Fitting an antibody to the strands of a lipocalin-like protein

A site built mostly from beta strands poses a mixed chemical problem. Its exposed backbone needs well-aimed hydrogen bonds, its nonpolar side chains need cover from water, and its charges are costly to bury without a partner. The target here, a lipocalin-like domain-containing protein from Hymenobacter, presents such a site to the heavy and light variable domains of an antibody.

Target sequence: MKTLLNTPLLAALLLAGTFAGCEKAGPEVAPAPSRTDLLTEKDWKLAAETVSPAFPTEEGELITDVFAYMPECDRDDLMHFDRAKTCALREGASQCASGPQQFAGTWAFEADDTILRTNLQTLGASSFNVLRLSETTLQLKGIRTIDGVDYTYVYTYAKQ

Starting antibody: VH: EVKLVESGGGLVKPGGSLKLSCAASGFDFENVLMSWVRQTPEKRLEWVVSIFSEEVVTYLDSVKGRFTVSRDNARNILYLQMTSLRSEDTAMYFCARQDFEFFDIEPDDNVWGAGTSVTVSS VL: DVLMTQTPLSLPVSLGDQASISCRSSQTILYSPGVPLLDWFLQKPGQSPKLLIYKASNRASGVPDRFSGSGSGTDFTLKISRVEAEDLGVYYCFQSLYNPYTFGGGTKLEIK

This is the structural model for those sequences.
Amino acid sequence: MKTLLNTPLLAALLLAGTFAGCEKAGPEVAPAPSRTDLLTEKDWKLAAETVSPAFPTEEGELITDVFAYMPECDRDDLMHFDRAKTCALREGASQCASGPQQFAGTWAFEADDTILRTNLQTLGASSFNVLRLSETTLQLKGIRTIDGVDYTYVYTYAKQ
Amino acid sequence: EVKLVESGGGLVKPGGSLKLSCAASGFDFENVLMSWVRQTPEKRLEWVVSIFSEEVVTYLDSVKGRFTVSRDNARNILYLQMTSLRSEDTAMYFCARQDFEFFDIEPDDNVWGAGTSVTVSS
Amino acid sequence: DVLMTQTPLSLPVSLGDQASISCRSSQTILYSPGVPLLDWFLQKPGQSPKLLIYKASNRASGVPDRFSGSGSGTDFTLKISRVEAEDLGVYYCFQSLYNPYTFGGGTKLEIK
């Protein structure tokens, strides 16, 4: 049945045996960044905010695109996370009528880094689903129940 | 049971100093926003300061540079060091735990102590 | 500073009445739709203030269903559907979006 050892492969192995020097280790490969590394590397600028189902504004308008609805001074917020487990949400270059505002607090990952917990001064404690965390994008989902309706808020941040 | 007990109030002359303490029990003190809030004799409420950590502190502008908040997480004590006291600092000072629900987390109690009285008078 | 204006200053009621208290901020205190940073406190006689409503419409733990809050970015209302004796005291609204955080001047709910 097979003959197969009629290949001169054994001769090649013998030639390899005559070059028996040290086997060179391959180049060291840097480990991929952890989710903590991705989160804490740079500031995150708000790029989108949506709510579902559509939310009734005071004027009676039903909206889903919160980012477009909010004043320009609220649309350039920056979020920063430190390895020391502190975080801050800051106003960007545009300011609303009062001076700079900052919400500061703590953060932690849970559930194999699929849940981001925050506790920001006066905003309160949150448990976000991390929908996306990459070199460029952080996307968080939170749910609020208002008058018996569950509203899903999705925040999309671009890494700065 | 969650408890907050303030102490260290008293009568002091303008320019004087006092250090207030708030003993906390019944909860995980280290991971909670703590605040000092005061009520004037006219019953007006003023938020004075909040602290998560020594690096994460927010003061009322009129007390910046005169008041220093700190916390001892090992002993569960919140402090307010007051210096350069003025007559307008006369108030009942409350220690408060502020922890609110925002997204998808169980609500916690929001609790104030009974307060400690500070009177600044010549 | 964000000025918080409460009306009325005093609200005399009979037990069982509906009561309505207004709070107006000098600028919007809406972090995002459905997230107004407006709280209500009740201070009963001889007691420290207690949280009643947070984020305009969320009842704090142990607060009865007869309390409800509503409001937009600047105009907020606290309603009590049937006033009971234990509801008497001074009500304060509070904003925490802009530093310095500020309270309203208070509304005293009292018996006619």

None of these antibodies has been made or assayed, and all structures and binding effects are computed. Residues are numbered sequentially along each chain. Each trial alters the best design so far, called the baseline.

Trial 1 combines heavy T58V and light L97E. The threonine hydrogen bonds to target Gln121, and the leucine rests against target Phe103. Predicted binding is greatly reduced, and no reliable pose emerges. Valine lacks the bonding hydroxyl and glutamate puts a charge beside an aromatic ring, so either could be responsible.

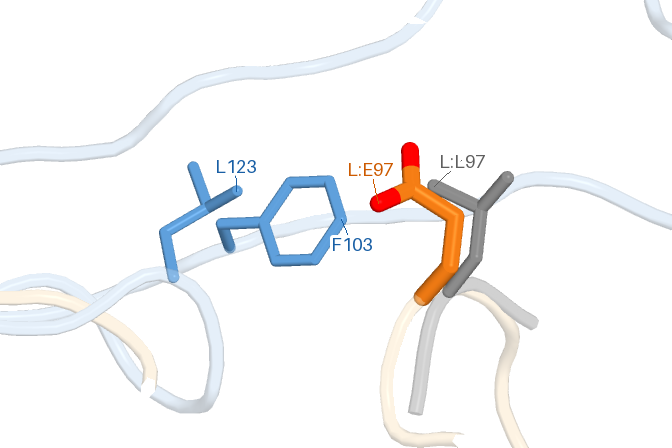
Light L97E is laid onto the earlier pose near target Phe103 and Leu123, with the old side chain gray, the new one orange and target residues blue. In every panel, a dashed line is a polar contact in that particular model; the text follows the consensus of the predictions, so the two can differ.

Trial 2 makes heavy S50R and V56D with light P33I and G34H. The serine has no steady contact, the valine touches target Ala104, the proline lies on a nonpolar patch around target Phe55, and the glycine backbone bonds to target Arg144. The variant ranks far worse. It cannot be placed with confidence, and although added bulk or charge is a plausible cause, no single substitution can be blamed.

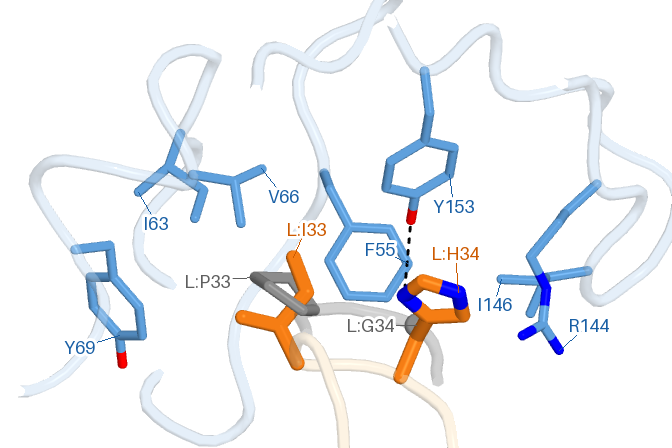
Light P33I and G34H are shown with target Phe55, Ile63, Tyr69 and Arg144.

Trial 3 is heavy D104N, in CDR-H3, where the aspartate touches target Ile143 and pairs with its backbone. The substitution is predicted to stabilize the complex and joins the baseline. Asparagine stays against target Ile143 and bonds to the backbone of target Ser127. Its amide can donate a hydrogen bond, which probably suits this strand better than a carboxylate that can only accept.

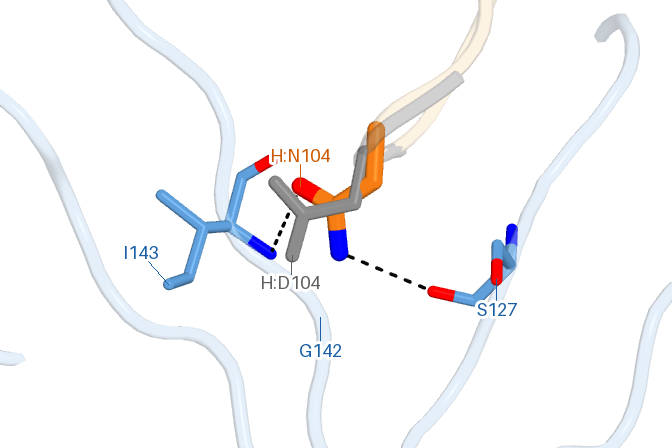
Heavy D104N is shown with target Ser127, Gly142 and Ile143.

Trial 4 is light S32R, in CDR-L1, where the serine only grazes target Glu49, Met70 and their neighbors. Predicted binding is essentially unchanged, so the baseline stands. Arginine reaches the methionine and forms a salt bridge with the glutamate, but the bridge from heavy Glu101 to target Arg144 disappears. Gain and loss may cancel.

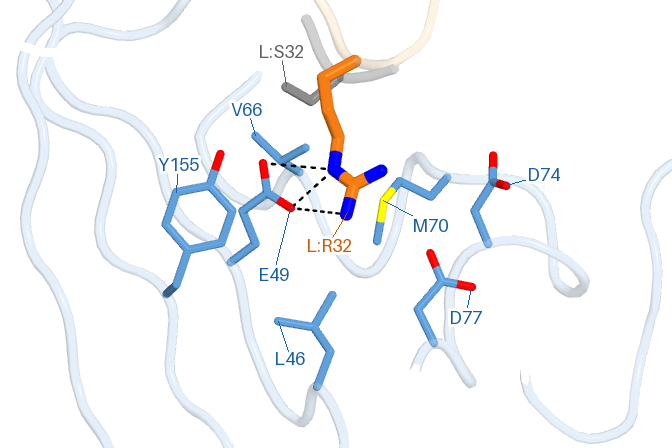
Light S32R is shown with target Glu49, Met70 and Asp74.

Trial 5, heavy E101G, replaces the glutamate that pairs with target Arg144. The variant ranks about the same and is set aside. Glycine merely brushes target Leu123 and Ala125, suggesting that the salt bridge is worth little, as is common where water competes for charges.

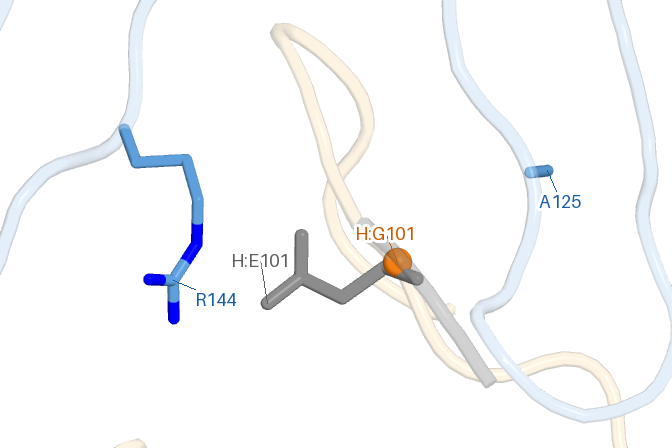
Heavy E101G is shown with target Ala125 and Arg144.

Trial 6 combines heavy L33W, V56N and E106K with light S32R. The leucine contacts target Gln121 and the valine target Ala104, while the glutamate and serine have no firm partners. Computed binding goes up, and all four substitutions are carried forward. Tryptophan spreads across target Ala104, Gly105 and Gln121, and arginine again pairs with target Glu49. Asparagine makes only glancing contact, and lysine finds no steady partner. The broad indole is a plausible source of the gain, since the arginine alone changes little, but its effect is not isolated.

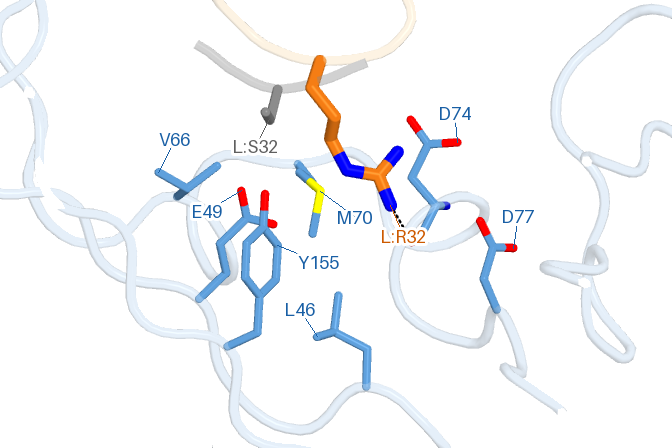
Light S32R is shown with target Glu49, Val66 and Met70.

Trial 7 pairs heavy F102L with light P33I. The phenylalanine lies against target Leu123, Gly124 and Arg144, and the proline against target Phe55, Ile63, Val66 and Tyr69. This is a much poorer predicted binder. Leucine preserves the phenylalanine's contacts, whereas isoleucine leaves target Ile63 and Val66, and light Gly34 loses its backbone bond to target Glu58. The contacts point toward the light substitution without clearing the heavy one.

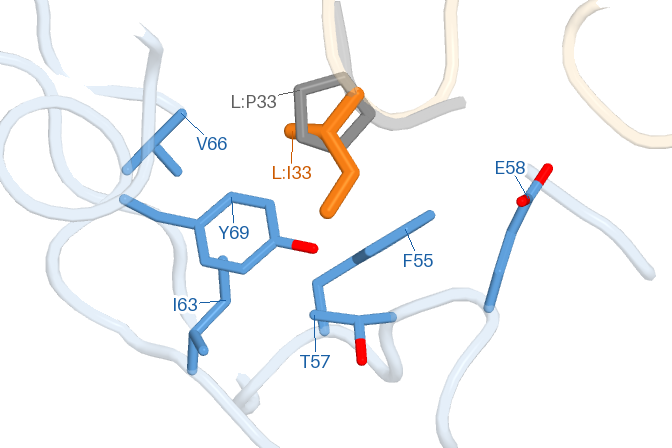
Light P33I is shown with target Phe55, Thr57, Ile63 and Tyr69.

Trial 8, light P33V, changes only that proline on the nonpolar patch. Computed binding goes down sharply. Valine still touches target Phe55, Ile63 and Val66, but light Leu30 and Gly34 both lose hold of target Glu58. Nonpolar character seems insufficient here, and proline's ring probably fixes the loop in a shape that positions its neighbors.

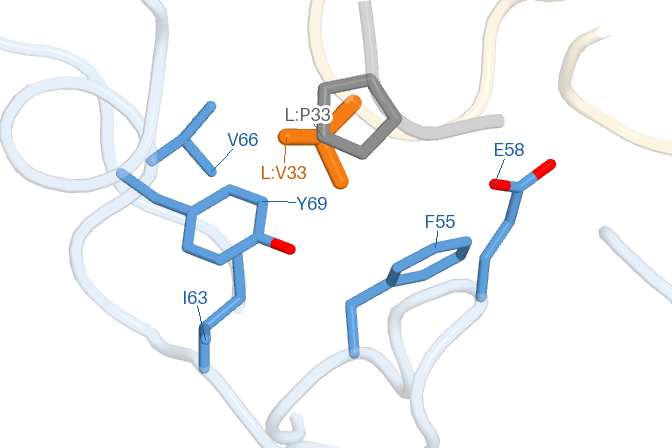
Light P33V is shown with target Phe55, Glu58, Ile63 and Val66.

Trial 9, light P33L, offers the same patch a leucine. The substitution is predicted to destabilize the complex severely. There is no trustworthy pose to inspect, but the result agrees with a need for proline's compact shape and restricted backbone.

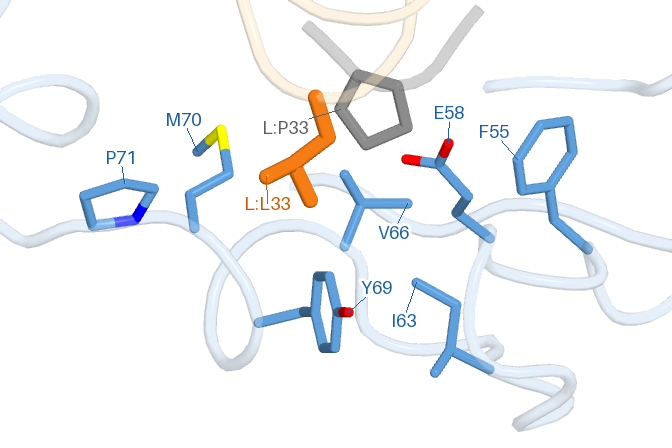
Light P33L is shown with target Phe55, Ile63, Tyr69 and Met70.

Trial 10 is light G34E, at a glycine whose backbone bonds to target Glu58 and Arg144. The variant ranks far worse. Glutamate contacts target Phe55 and hydrogen bonds to target Tyr153, but the original backbone bonds are gone. A side chain may distort the turn, and this one also brings negative charge near target Glu58.

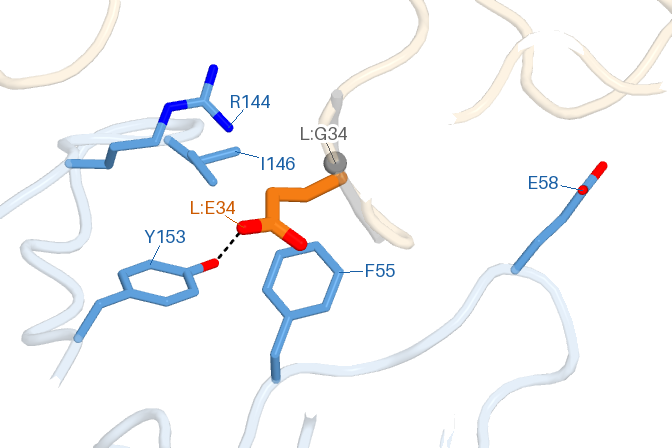
Light G34E is shown with target Phe55, Glu58, Arg144 and Tyr153.

Trial 11, light R32Y, replaces the arginine that pairs with target Glu49 and leans on target Met70. Predicted binding is greatly reduced, and the pose becomes uncertain. Because serine and arginine perform alike in trial 4, the missing salt bridge is an unlikely full explanation. More probably, a rigid ring cannot fit where a small or flexible side chain can.

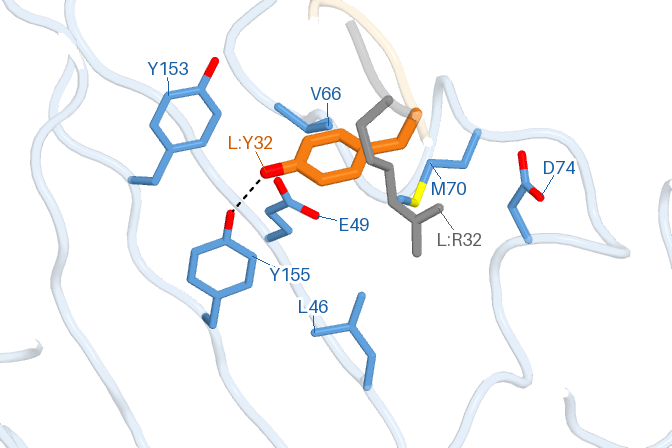
Light R32Y is shown with target Glu49, Met70 and Tyr153.

Trial 12 is light Y31L, where the tyrosine sits against target Phe103 and Leu123. The result is a far poorer predicted binder. Leucine touches the same residues, yet hydrogen bonds vanish between heavy Asp99 and target Asn119 and between light Gly34 and target Glu58. A flat ring may seat the antibody in a way that a branched chain cannot.

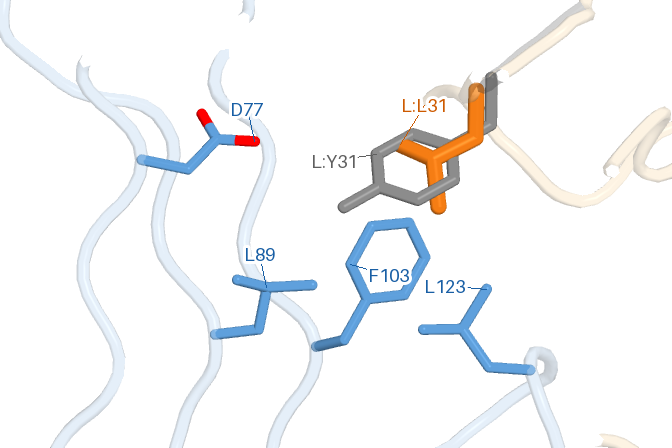
Light Y31L is shown with target Leu89, Phe103 and Leu123.

Trial 13 is heavy F100G, at a residue that pairs backbone to backbone with target Ala125. Computed binding goes down. Glycine keeps that pairing, but nearby heavy residues lose contacts with target Asn119, Ser126 and Arg144. The phenylalanine probably supports the shape of CDR-H3, which glycine would loosen.

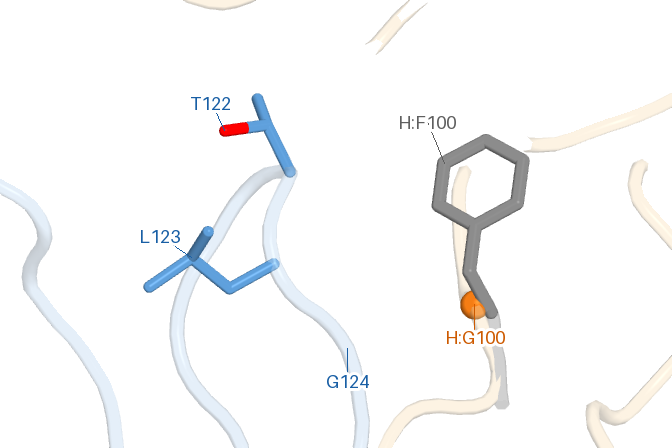
Heavy F100G is shown with target Thr122, Leu123 and Gly124.

Trial 14 combines heavy E101N and F103D. The glutamate now scarcely meets the target, while the phenylalanine bonds through its backbone to target Ala125, Ser126 and Ser127 and nestles among target Phe128, Arg144, Tyr153 and Tyr155. Predicted binding is about unchanged, and the baseline stays. Both new residues make only faint contact. Heavy Asn104 gains a bond to the backbone of target Thr145, but the contacts do not explain why so large a loss is tolerated.

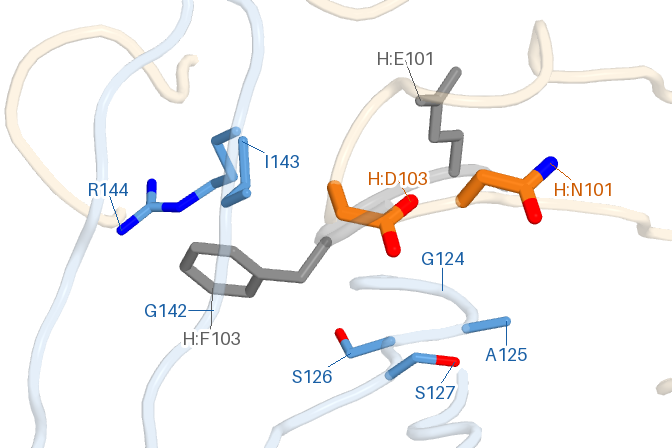
Heavy F103D and E101N are shown with target Ala125, Ser127, Ile143 and Arg144.

Trial 15 pairs heavy N31W with heavy F52L. The asparagine has no steady partner, and the phenylalanine touches target Thr106. Predicted binding is improved, and both substitutions enter the baseline. Tryptophan lies against target Lys85 and Thr106, while leucine covers target Gly105 and Thr106. The pair may cover these strands more fully, though their separate contributions are unknown.

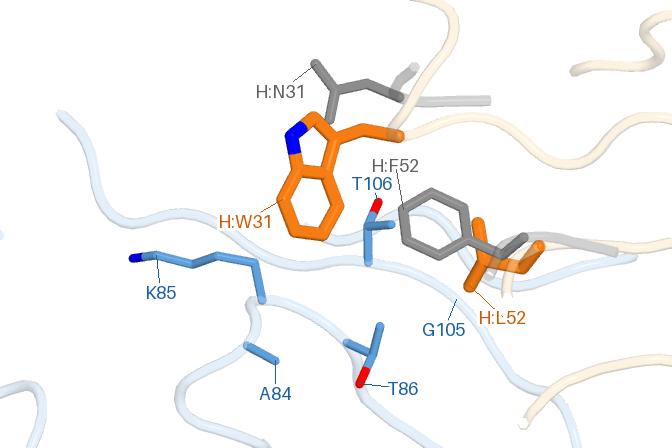
Heavy F52L and N31W are shown with target Lys85, Gly105 and Thr106.

Trial 16, light Y31F, takes the hydroxyl off the ring that meets target Phe103 and Leu123. The variant ranks level with the baseline and is not kept. Phenylalanine holds those contacts and adds target Leu89. Read beside the leucine variant, this suggests that the ring matters and the hydroxyl is dispensable.

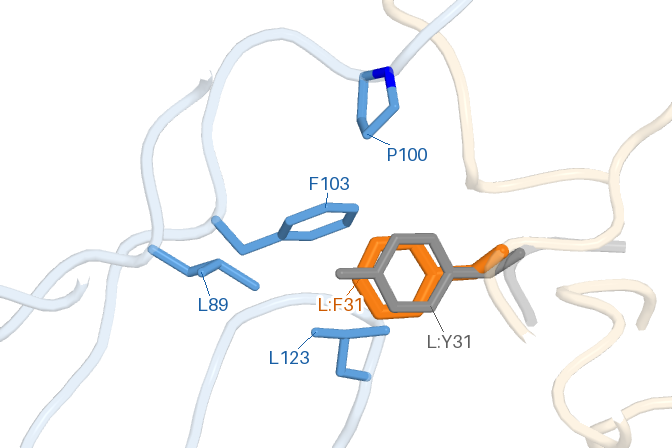
Light Y31F is shown with target Leu89, Phe103 and Leu123.

Trial 17 is heavy F102P. The phenylalanine touches target Leu123, Gly124 and Arg144 and pairs with the backbone of target Ala125. The substitution is predicted to destabilize the complex greatly. The pose shifts, proline only skims target Arg117, and heavy Phe100 and Phe103 also lose their bonds to target Ala125. With no amide hydrogen and a constrained backbone, proline probably breaks the strand pairing.

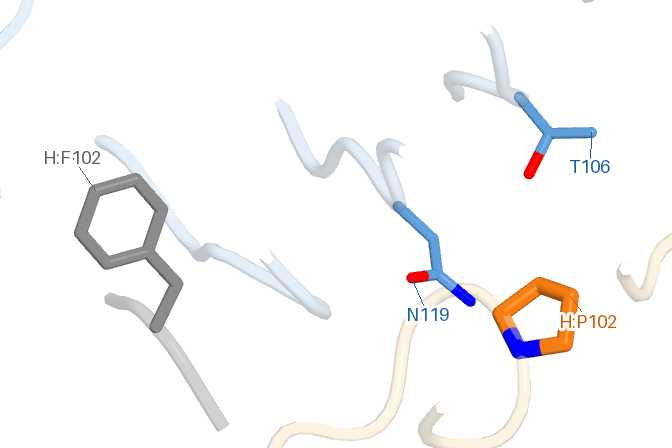
Heavy F102P is shown near target Thr106 and Asn119, with the old binder laid onto the new pose.

The best design is the baseline from trial 15, a far better predicted binder than the start, with a confidently modelled interface. It carries heavy N31W, L33W, F52L, V56N, D104N and E106K, together with light S32R.

Final antibody: VH: EVKLVESGGGLVKPGGSLKLSCAASGFDFEWVWMSWVRQTPEKRLEWVVSILSEENVTYLDSVKGRFTVSRDNARNILYLQMTSLRSEDTAMYFCARQDFEFFNIKPDDNVWGAGTSVTVSS VL: DVLMTQTPLSLPVSLGDQASISCRSSQTILYRPGVPLLDWFLQKPGQSPKLLIYKASNRASGVPDRFSGSGSGTDFTLKISRVEAEDLGVYYCFQSLYNPYTFGGGTKLEIK

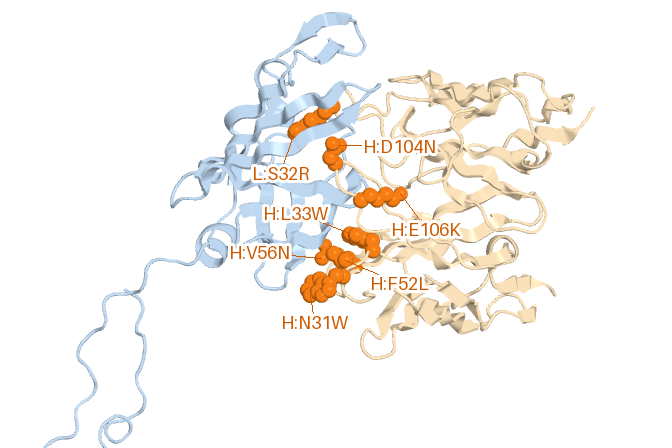
The final complex is shown with the target pale blue, the binder pale orange and the side chains that differ from the start as orange spheres.

The predictions favor a CDR-H3 that pairs with the target backbone around Ala125 and Ile143, with phenylalanine over glycine at heavy 100, no proline at heavy 102, and asparagine over aspartate at heavy 104. Heavy 101 tolerates change, as does the extensively packed heavy 103 in the one pair tried. Tryptophans at heavy 31 and 33 and leucine at heavy 52 cover the target strand from Ala104 to Thr106, although each is favored only as part of a combination.

In the light chain, the predictions favor a closely fitted CDR-L1: an aromatic ring at 31 against target Phe103 and Leu123, serine or arginine rather than tyrosine at 32, proline at 33 on the patch around target Phe55, and glycine at 34. They argue against branched aliphatic residues at light 31 or 33 and glutamate at light 34. Across this site, preserving loop shape and backbone hydrogen bonds appears to matter more for predicted binding than adding salt bridges.